The starting design was a 76-residue helical minibinder that laid its second and third helices against a transcription elongation factor, possibly a single domain of it, from an unclassified member of the Desulfurococcales.

Target sequence: MGRRRKKRKLIARRPKKTIPNVFQCPNCGKIAVTVELDKPVNGIKHAVIKCGNCGLYAEMNVPELFHNVDVYGRFLDGFYSGTLEYKFLAASEEEKAEESA

Starting binder sequence: PSRADYIDMLRDVRAETDMQAKKIAVDQVIDMLREAESEEEFLMDLEDLVEQLIRIFKGNPVAQRKLYVILRMAQS

Predicted starting complex, target first:
Amino acid sequence: MGRRRKKRKLIARRPKKTIPNVFQCPNCGKIAVTVELDKPVNGIKHAVIKCGNCGLYAEMNVPELFHNVDVYGRFLDGFYSGTLEYKFLAASEEEKAEESA
Amino acid sequence: PSRADYIDMLRDVRAETDMQAKKIAVDQVIDMLREAESEEEFLMDLEDLVEQLIRIFKGNPVAQRKLYVILRMAQS
């Protein structure tokens, strides 16, 4: 008979170690890139890649099996090869602010 | 298994992928495990981090199987 559930010798609510989910930006060099994945539709997920420092923004569709780490890898490949379409959100917002001033 | 044994098992998992970003994730886990001050802390951290690696290696059944072995040993 298996155990009731995997017993961990936990003190309730102890701090948990986590793998960083923030990556280095190829544009600004800061550790500020995040990846967000939508739920899959027909085996495809939509991914949004954003840099919280420089405003770099990209989107792509990836296979359902992709983790955010896989998306980051493909993002880097596209960025350095020049095949990825991307934009800068902070630049667009600054343009609007200047227009209204 | 010793701390060194667990780290060797993680290096074996690292070898199951050609994706640089996944290799980096495993290296980060190894680095965080080296910060553990006691064997008890090491095993607690190992369990937490291996559970996350299992999600990262979704779609790689060989790597996941190796990760589940590590998890089972840490919980024994």
């Amino acid at each position: 008979m298996g155990r009731r559930r995997k017993k961990r010798k936990l003190i309730a609510r102890r701090p948990k170690k986590t793998i960083p989910n923030v990556f280095q930006c190829p544009n600004c060099g800061k550790i500020a890139v995040t990846v967000e994945l939508d739920k899959p539709v027909n085996g495809i997920k939509h991914a949004v890649i954003k840099c919280g420092n420089c405003g770099l923004y990209a989107e792509m569709n990836v296979p359902e099996l992709f983790h955010n780490v896989d998306v980051y890898g493909r993002f880097l490949d596209g960025f350095y090869s020049g095949t990825l379409e991307y934009k800068f959100l902070a630049a667009s917002e600054e343009e609007k602010a200047e227009e209204s001033a | 298994p010793s701390r060194a044994d667990y780290i060797d098992m993680l290096r074996d998992v690292r070898a199951e992928t050609d994706m640089q970003a996944k290799k980096i994730a495993v290296d980060q886990v190894i680095d965080m495990l080296r910060e553990a001050e006691s064997e008890e802390e090491f095993l607690m951290d190992l369990e937490d981090l291996v559970e996350q690696l299992i999600r990262i290696f979704k779609g790689n059944p060989v790597a996941q199987r190796k990760l589940y072995v590590i998890l089972r040993m840490a919980q024994s």

Binder helix 3 ran along a basic target loop, from Arg14 to Ile19, with Gln52 hydrogen bonding to its backbone. The target's Ile19 lay among the binder's Val29, Met32, Gln52 and Leu53. Binder helix 2 also reached a target helix, where its Lys22 formed a salt bridge with Asp70. All structures and binding outcomes here were computed, and none was measured.

Round 1 put arginine in place of Met19, aspartate in place of Glu35 and asparagine in place of Asp45. The variant was predicted to bind far more tightly and became the incumbent. In the loop before helix 2, Met19 had only grazed the target's Asp70, whereas arginine formed a salt bridge with its Asp77. Asn45, in helix 3, stayed against target Lys17 and added a hydrogen bond to Arg14, while Asp35 in helix 2 made no lasting contact. The new charge pair was a plausible cause, though it was not isolated.

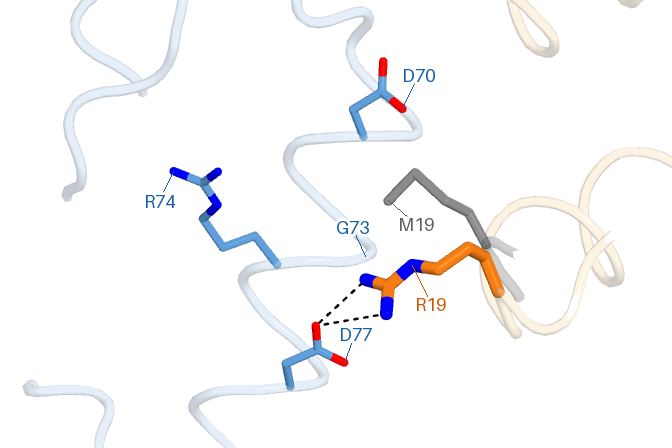
Arginine in place of Met19 near target Asp70 and Asp77, with the old side chain gray, the new one orange and target residues blue. Only one of the repeated predictions is pictured each time, with dashes for its possible hydrogen bonds; the description keeps to bonds found in a majority of the models.

Round 2 tried leucine in place of Met44 and lysine in place of Asp48, and the prediction was much weaker binding. No reliable pose emerged. Both helix 3 residues had engaged the target's Arg14, Asp48 through a salt bridge. Lysine there would probably be repelled by that arginine and by the target's Lys16 and Lys17.

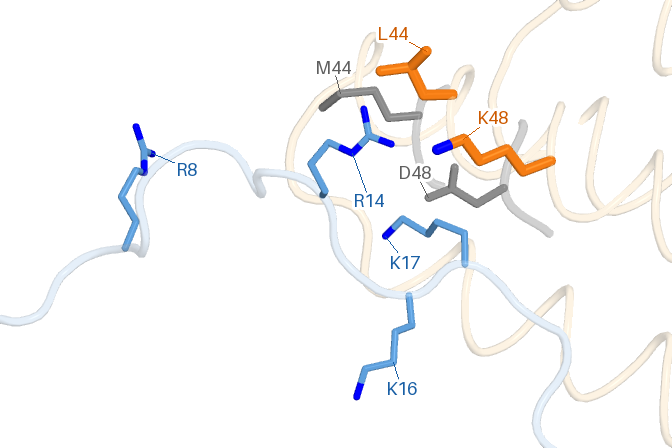
Lysine in place of Asp48 and leucine in place of Met44, with target Arg14, Lys16 and Lys17.

Round 3 combined arginine in place of Lys22, aspartate in place of Leu49 and tyrosine in place of Gln75. The computed verdict was strongly destabilizing for binding, and the binder could not be placed with confidence. Leu49, in helix 3, had covered the target's Lys17, Thr18 and Ile19, a spot where burying a carboxylate would likely be costly. The Lys22 salt bridge may also have suffered, while Gln75 in helix 4 had been peripheral.

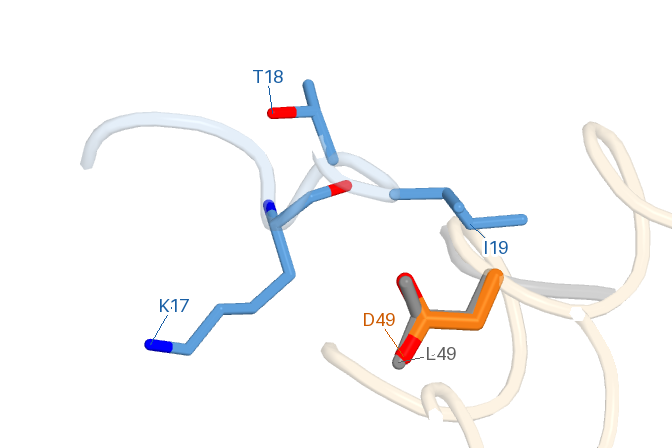
Aspartate in place of Leu49, laid onto the earlier pose beside target Lys17, Thr18 and Ile19.

Round 4 examined asparagine in place of Arg19, aspartate in place of Met44 and valine in place of Ala74, and the result was a large predicted loss. Short, neutral Asn19 gave up the salt bridge to target Asp77, the likeliest cost. Asp44 rested against the target's Arg14 but lost the backbone hydrogen bond to it, and Val74 in helix 4 found no regular partner.

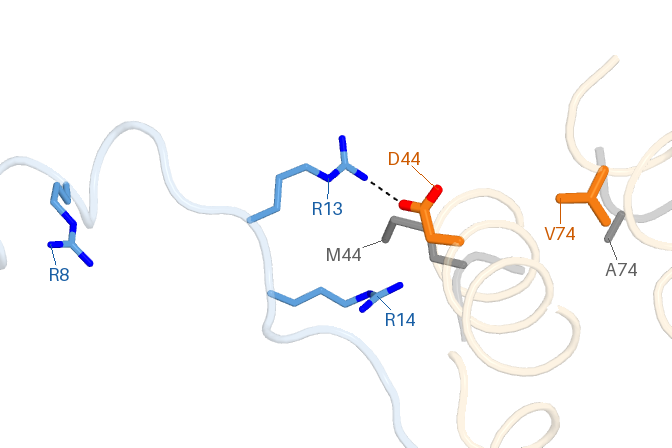
Aspartate in place of Met44 and valine in place of Ala74, with target Arg8, Arg13 and Arg14.

In round 5 the binder took on tryptophan in place of Gln28, serine in place of Glu40 and valine in place of Ile56, and its modelled engagement was badly impaired. From helix 2, the indole extended Gln28's contact with target Pro20 to Ile19 and Phe23, but the binder's Met32 left Ile19 and the polar bonds from Asn45 and Asp48 to Arg14 disappeared. In helix 3, the smaller Val56 lost target Val69 and Ser40 lost Arg8. The added bulk may have displaced better contacts than it made.

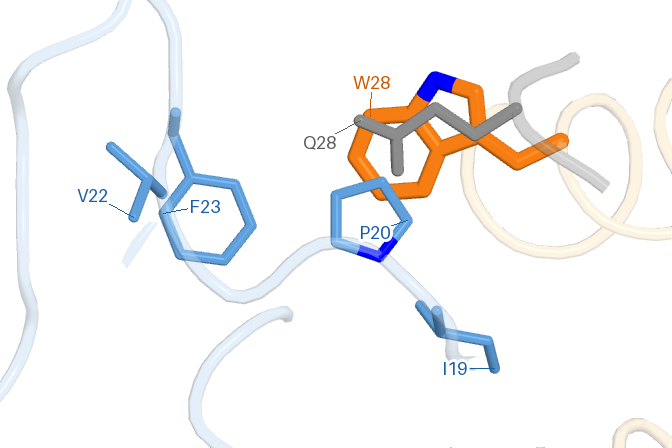
Tryptophan in place of Gln28, with target Ile19, Pro20 and Phe23.

Round 6 placed methionine instead of Ala21 and arginine instead of Glu47. This variant was expected to bind far less tightly than the incumbent, and its pose was uncertain. Ala21, in helix 2, had skimmed the target's Val69, Tyr72 and Gly73, perhaps leaving no room for methionine. Glu47 had no stable contact, but arginine made helix 3 more positive near a basic loop.

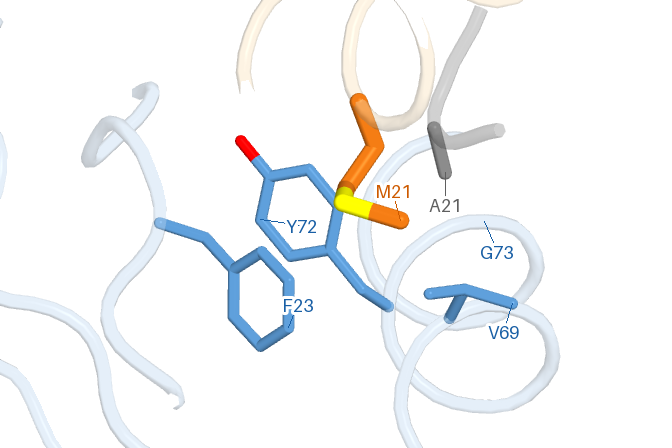
Methionine in place of Ala21, with target Val69, Tyr72 and Gly73.

Round 7 tried asparagine in place of Arg19, phenylalanine in place of Asn45 and tyrosine in place of Ala74, with sharply weaker binding predicted. The salt bridge to target Asp77 was lost again. Phe45 still lay against target Lys17, but its ring could not keep the hydrogen bond to Arg14, and Tyr74 gained nothing. Trading away polar bonds probably explained the decline.

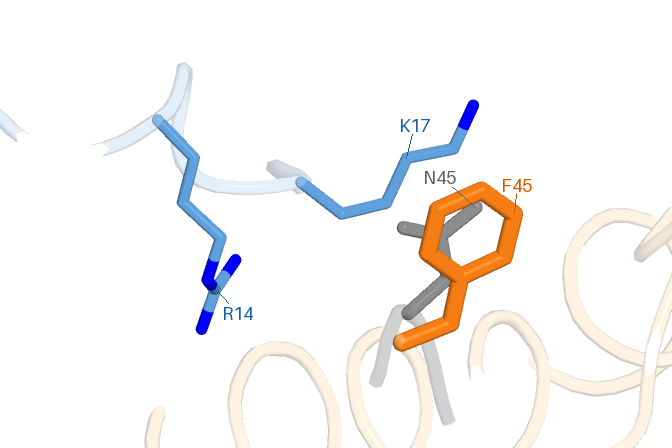
Phenylalanine in place of Asn45, with target Arg14 and Lys17.

Round 8 put tryptophan in place of both Ile24 and Gln28 in helix 2, and the computed verdict was strongly destabilizing for binding. Trp24 found no lasting contact. Trp28 spread over the target's Thr18, Ile19 and Pro20, while the binder's Met32 lost the latter two and Asn45 lost its bond to Arg14. The echo of round 5 suggested that an indole here crowded out its neighbor.

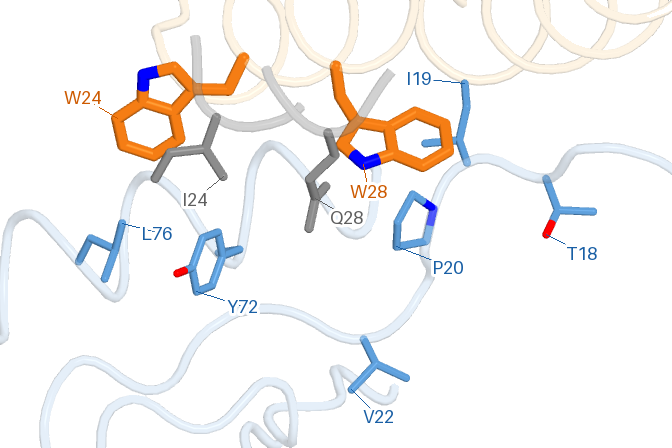
Tryptophan in place of Gln28 and Ile24, with target Thr18, Ile19, Pro20 and Tyr72.

Round 9 examined arginine in place of Lys22 and threonine in place of Ile56, which gave a large predicted loss and no trustworthy pose. Arginine kept the charge that had paired with target Asp70 but changed its shape. Threonine offered less nonpolar surface where isoleucine had met the target's His67 and Val69. Either could have been responsible.

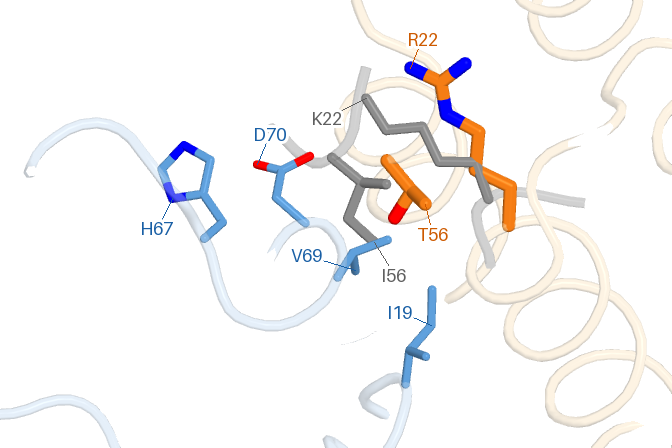
Threonine in place of Ile56 and arginine in place of Lys22, with target His67, Val69 and Asp70.

In round 10 the binder took back aspartate in place of Asn45 and received leucine in place of Lys58. Its modelled engagement was enhanced, and it became the incumbent. In the loop after helix 3, Lys58 had lacked a regular partner, whereas leucine settled against the target's Leu65, a natural hydrophobic match. Asp45 kept target Lys17, although both it and Asp48 lost their polar bonds to Arg14. The contacts pointed to leucine, but the extra negative charge may also have helped.

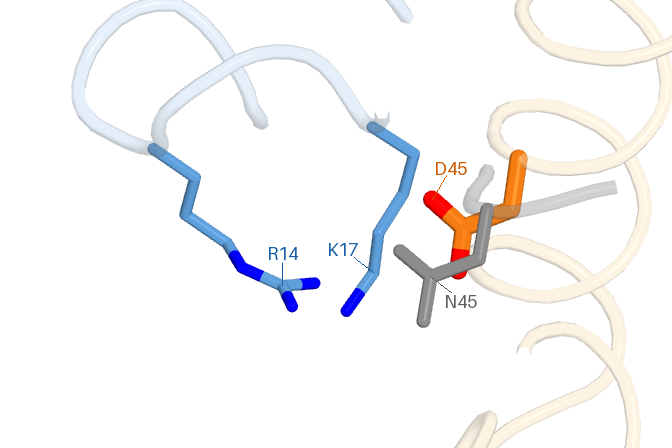
Aspartate in place of Asn45, with target Arg14 and Lys17.

Round 11 brought lysine in place of Arg19, leucine in place of Gln28 and glutamate in place of Asp45. The variant was predicted to bind much less tightly, with no dependable pose. The old residues had met the target's Asp77, Pro20 and Lys17, respectively. Every charge was preserved, so reach or shape may have mattered, but the contacts offered no firm explanation.

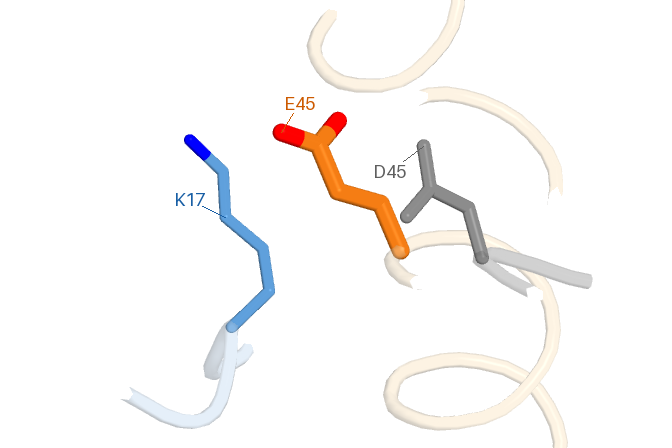
Glutamate in place of Asp45, beside target Lys17.

Round 12 tried leucine in place of Lys22 and phenylalanine in place of Ile56, and the forecast was far weaker binding. The complex could not be modelled confidently. Leucine removed the charge facing target Asp70, and an aromatic ring may have been too large for the space by the target's His67 and Val69.

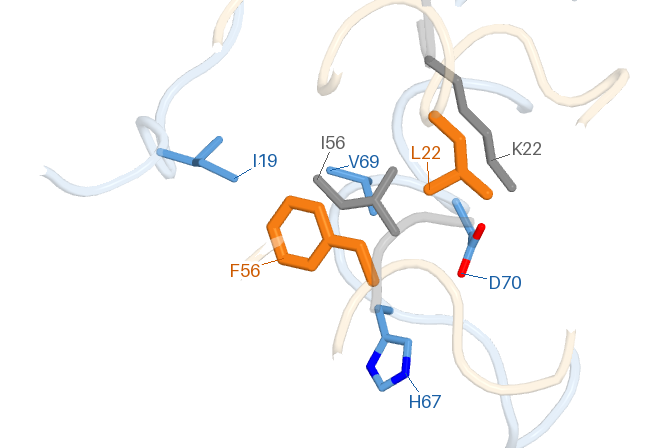
Phenylalanine in place of Ile56 and leucine in place of Lys22, with target His67, Val69 and Asp70.

Round 13 restored methionine in place of Arg19 and glutamate in place of Asp35, and put proline in place of Leu58. The computed verdict was heavily destabilizing for binding. The pose shifted, and none of the new residues held the target consistently. The salt bridge to target Asp77 and the contact with Leu65 both vanished, probably loosening the fit, and the binder's Ile56 left His67.

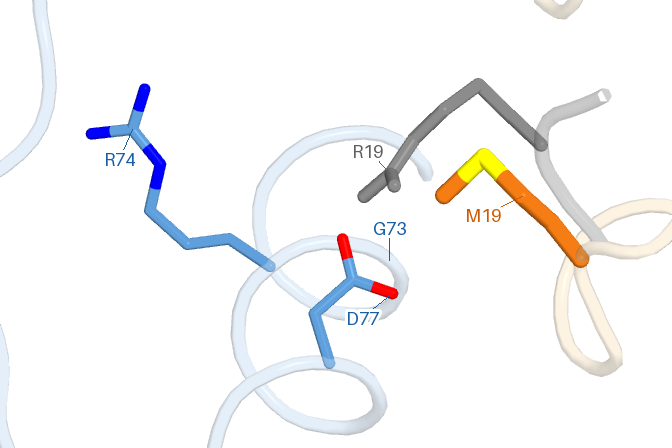
Methionine in place of Arg19, with target Gly73, Arg74 and Asp77.

Round 14 examined methionine in place of Glu40 and phenylalanine in place of Leu53, both in helix 3, and the result was a predicted loss. Met40 picked up the target's Lys7 and Leu10. Phe53 still touched target Ile19, but the binder's Val29 no longer did, suggesting that the ring disturbed a snug cluster.

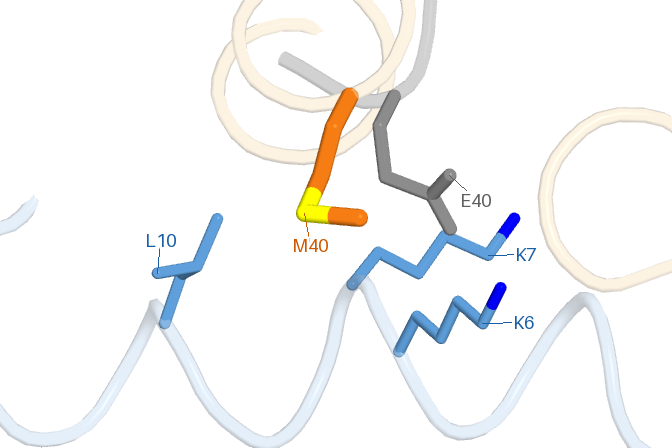
Methionine in place of Glu40, with target Lys6, Lys7 and Leu10.

In round 15 the binder took on alanine in place of Lys22 and tryptophan in place of Glu41. Its predicted engagement was severely impaired, and its position was left in doubt. Alanine could not form the salt bridge to target Asp70. Glu41, in helix 3, had only brushed the target's Arg14, but its charge may have been useful there.

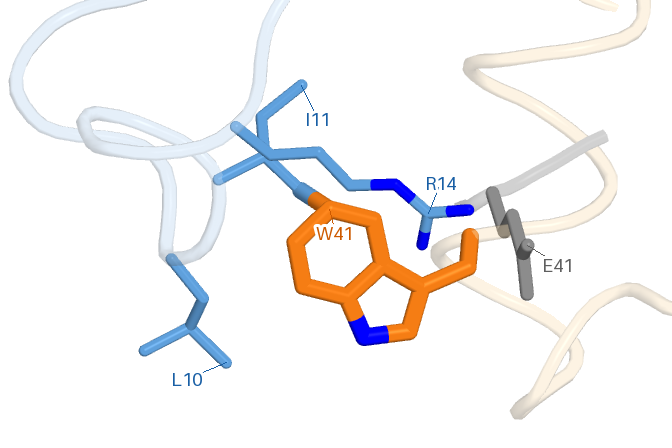
Tryptophan in place of Glu41, with target Leu10, Ile11 and Arg14.

Round 16 put leucine in place of Glu40, isoleucine in place of Gln52 and phenylalanine in place of Leu58. The variant was expected to bind far less tightly. Ile52 still touched the target's Thr18 and Ile19, but without an amide it lost the hydrogen bonds to the backbone of Lys17 and Ile19, the likeliest cause. The binder's Gln28 and Leu53 also lost their contacts. Phe58 kept target Leu65, and Leu40 found no partner.

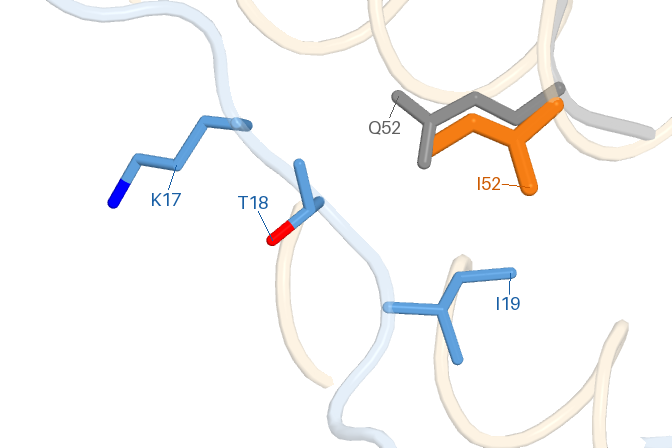
Isoleucine in place of Gln52, with target Lys17, Thr18 and Ile19.

Round 17 tried methionine in place of Arg19, histidine in place of Gln20 and glycine in place of Ala21. Binding was predicted to strengthen, and the variant became the incumbent. Where Gln20 in helix 2 had been idle, histidine lay against the target's Gly73, Leu76 and Asp77 and hydrogen bonded to the aspartate. Met19 now met target Phe66 and Asp70. Gly21 gave up target Tyr72, but the binder's Ile24 gained both it and Val69, which Ile56 released. Unlike the earlier losses of Arg19, this one supplied Asp77 with another partner, and glycine may have let the helices close up.

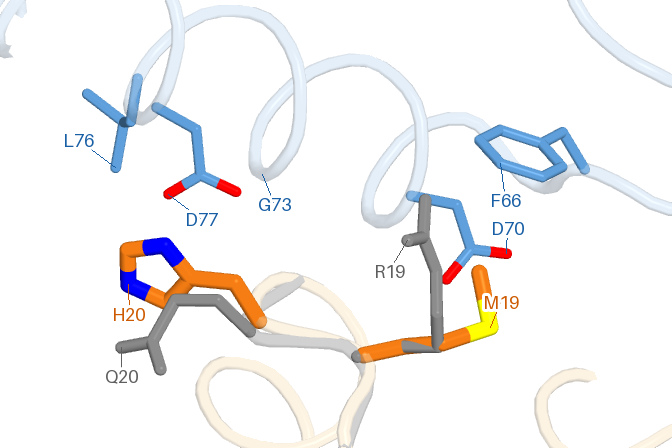
Methionine in place of Arg19 and histidine in place of Gln20, with the old binder laid onto the new pose near target Phe66, Asp70, Leu76 and Asp77.

Round 18 combined asparagine in place of Leu49, asparagine in place of Arg55 and glutamate in place of Leu58, and the computed verdict was destabilizing for binding. Asn49 exchanged nonpolar contact for hydrogen bonds to the backbone of target Lys17 and Ile19, while the binder's Asp48 and Gln52 lost theirs to Lys17. Asn55, in helix 3, gained a backbone hydrogen bond with target His67, which Ile56 no longer touched. Glu58 stayed on target Leu65, presumably a poorer match. The new bonds seemed merely to replace existing contacts.

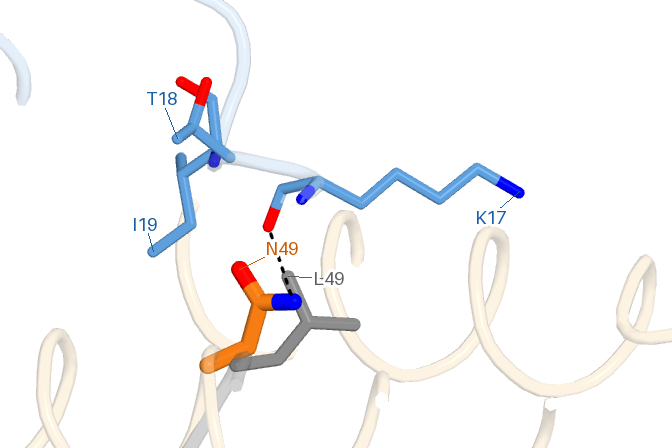
Asparagine in place of Leu49, with target Lys17, Thr18 and Ile19.

Round 19 examined tyrosine in place of Met19, tryptophan in place of Met44 and glutamine in place of Leu49, giving a large predicted loss and no credible pose. Rigid rings may have fitted poorly where flexible methionines had met the target's Phe66, Asp70 and Arg14. As in rounds 3 and 18, a polar residue at binder position 49 accompanied a decline.

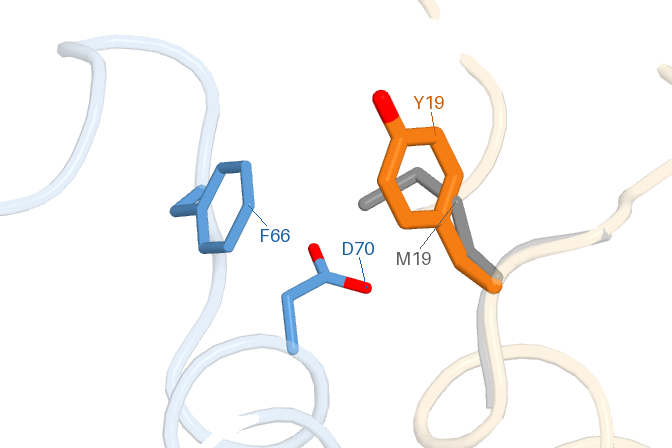
Tyrosine in place of Met19, laid onto the earlier pose beside target Phe66 and Asp70.

The best design overall came from round 17 and was predicted, with a confident interface, to bind far better than the start. It retained Asp35, Leu58, His20 and Gly21, while positions 19 and 45 had returned to their original residues.

Final binder sequence: PSRADYIDMLRDVRAETDMHGKKIAVDQVIDMLRDAESEEEFLMDLEDLVEQLIRIFLGNPVAQRKLYVILRMAQS

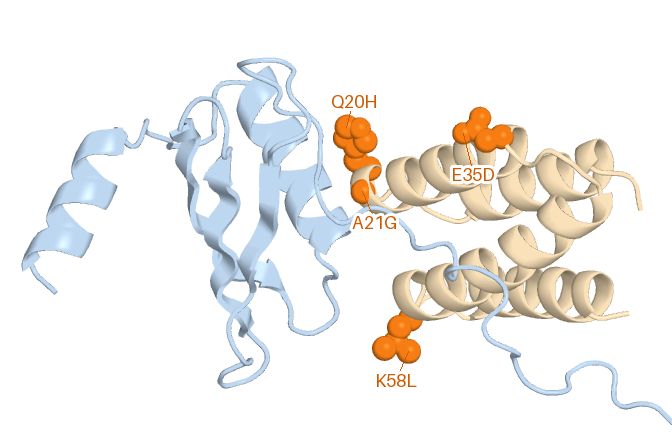
The final complex, with the target pale blue, the binder pale orange and side chains that differ from the start as orange spheres.

Although mutations were never tested singly, the predictions favored a consistent pattern. Along the target's basic loop they favored acids at binder positions 41, 45, 48 and 51, methionine at 44, and glutamine at 52 to bond with the backbone. Target Ile19 was best surrounded by aliphatic residues at binder positions 29, 49 and 53, with Gln28 beside Pro20. On the target's helix they favored lysine at 22 for Asp70, a partner for Asp77 such as His20 alongside Met19, a very small residue at 21, and Ile24 and Ala25 over Val69. Ile56 and Leu58 suited the target's His67 and Leu65. They disfavored positive charge facing the basic loop, polar residues at 49, replacing Lys22 or Gln52, and large aromatics at 28, 53 or 56.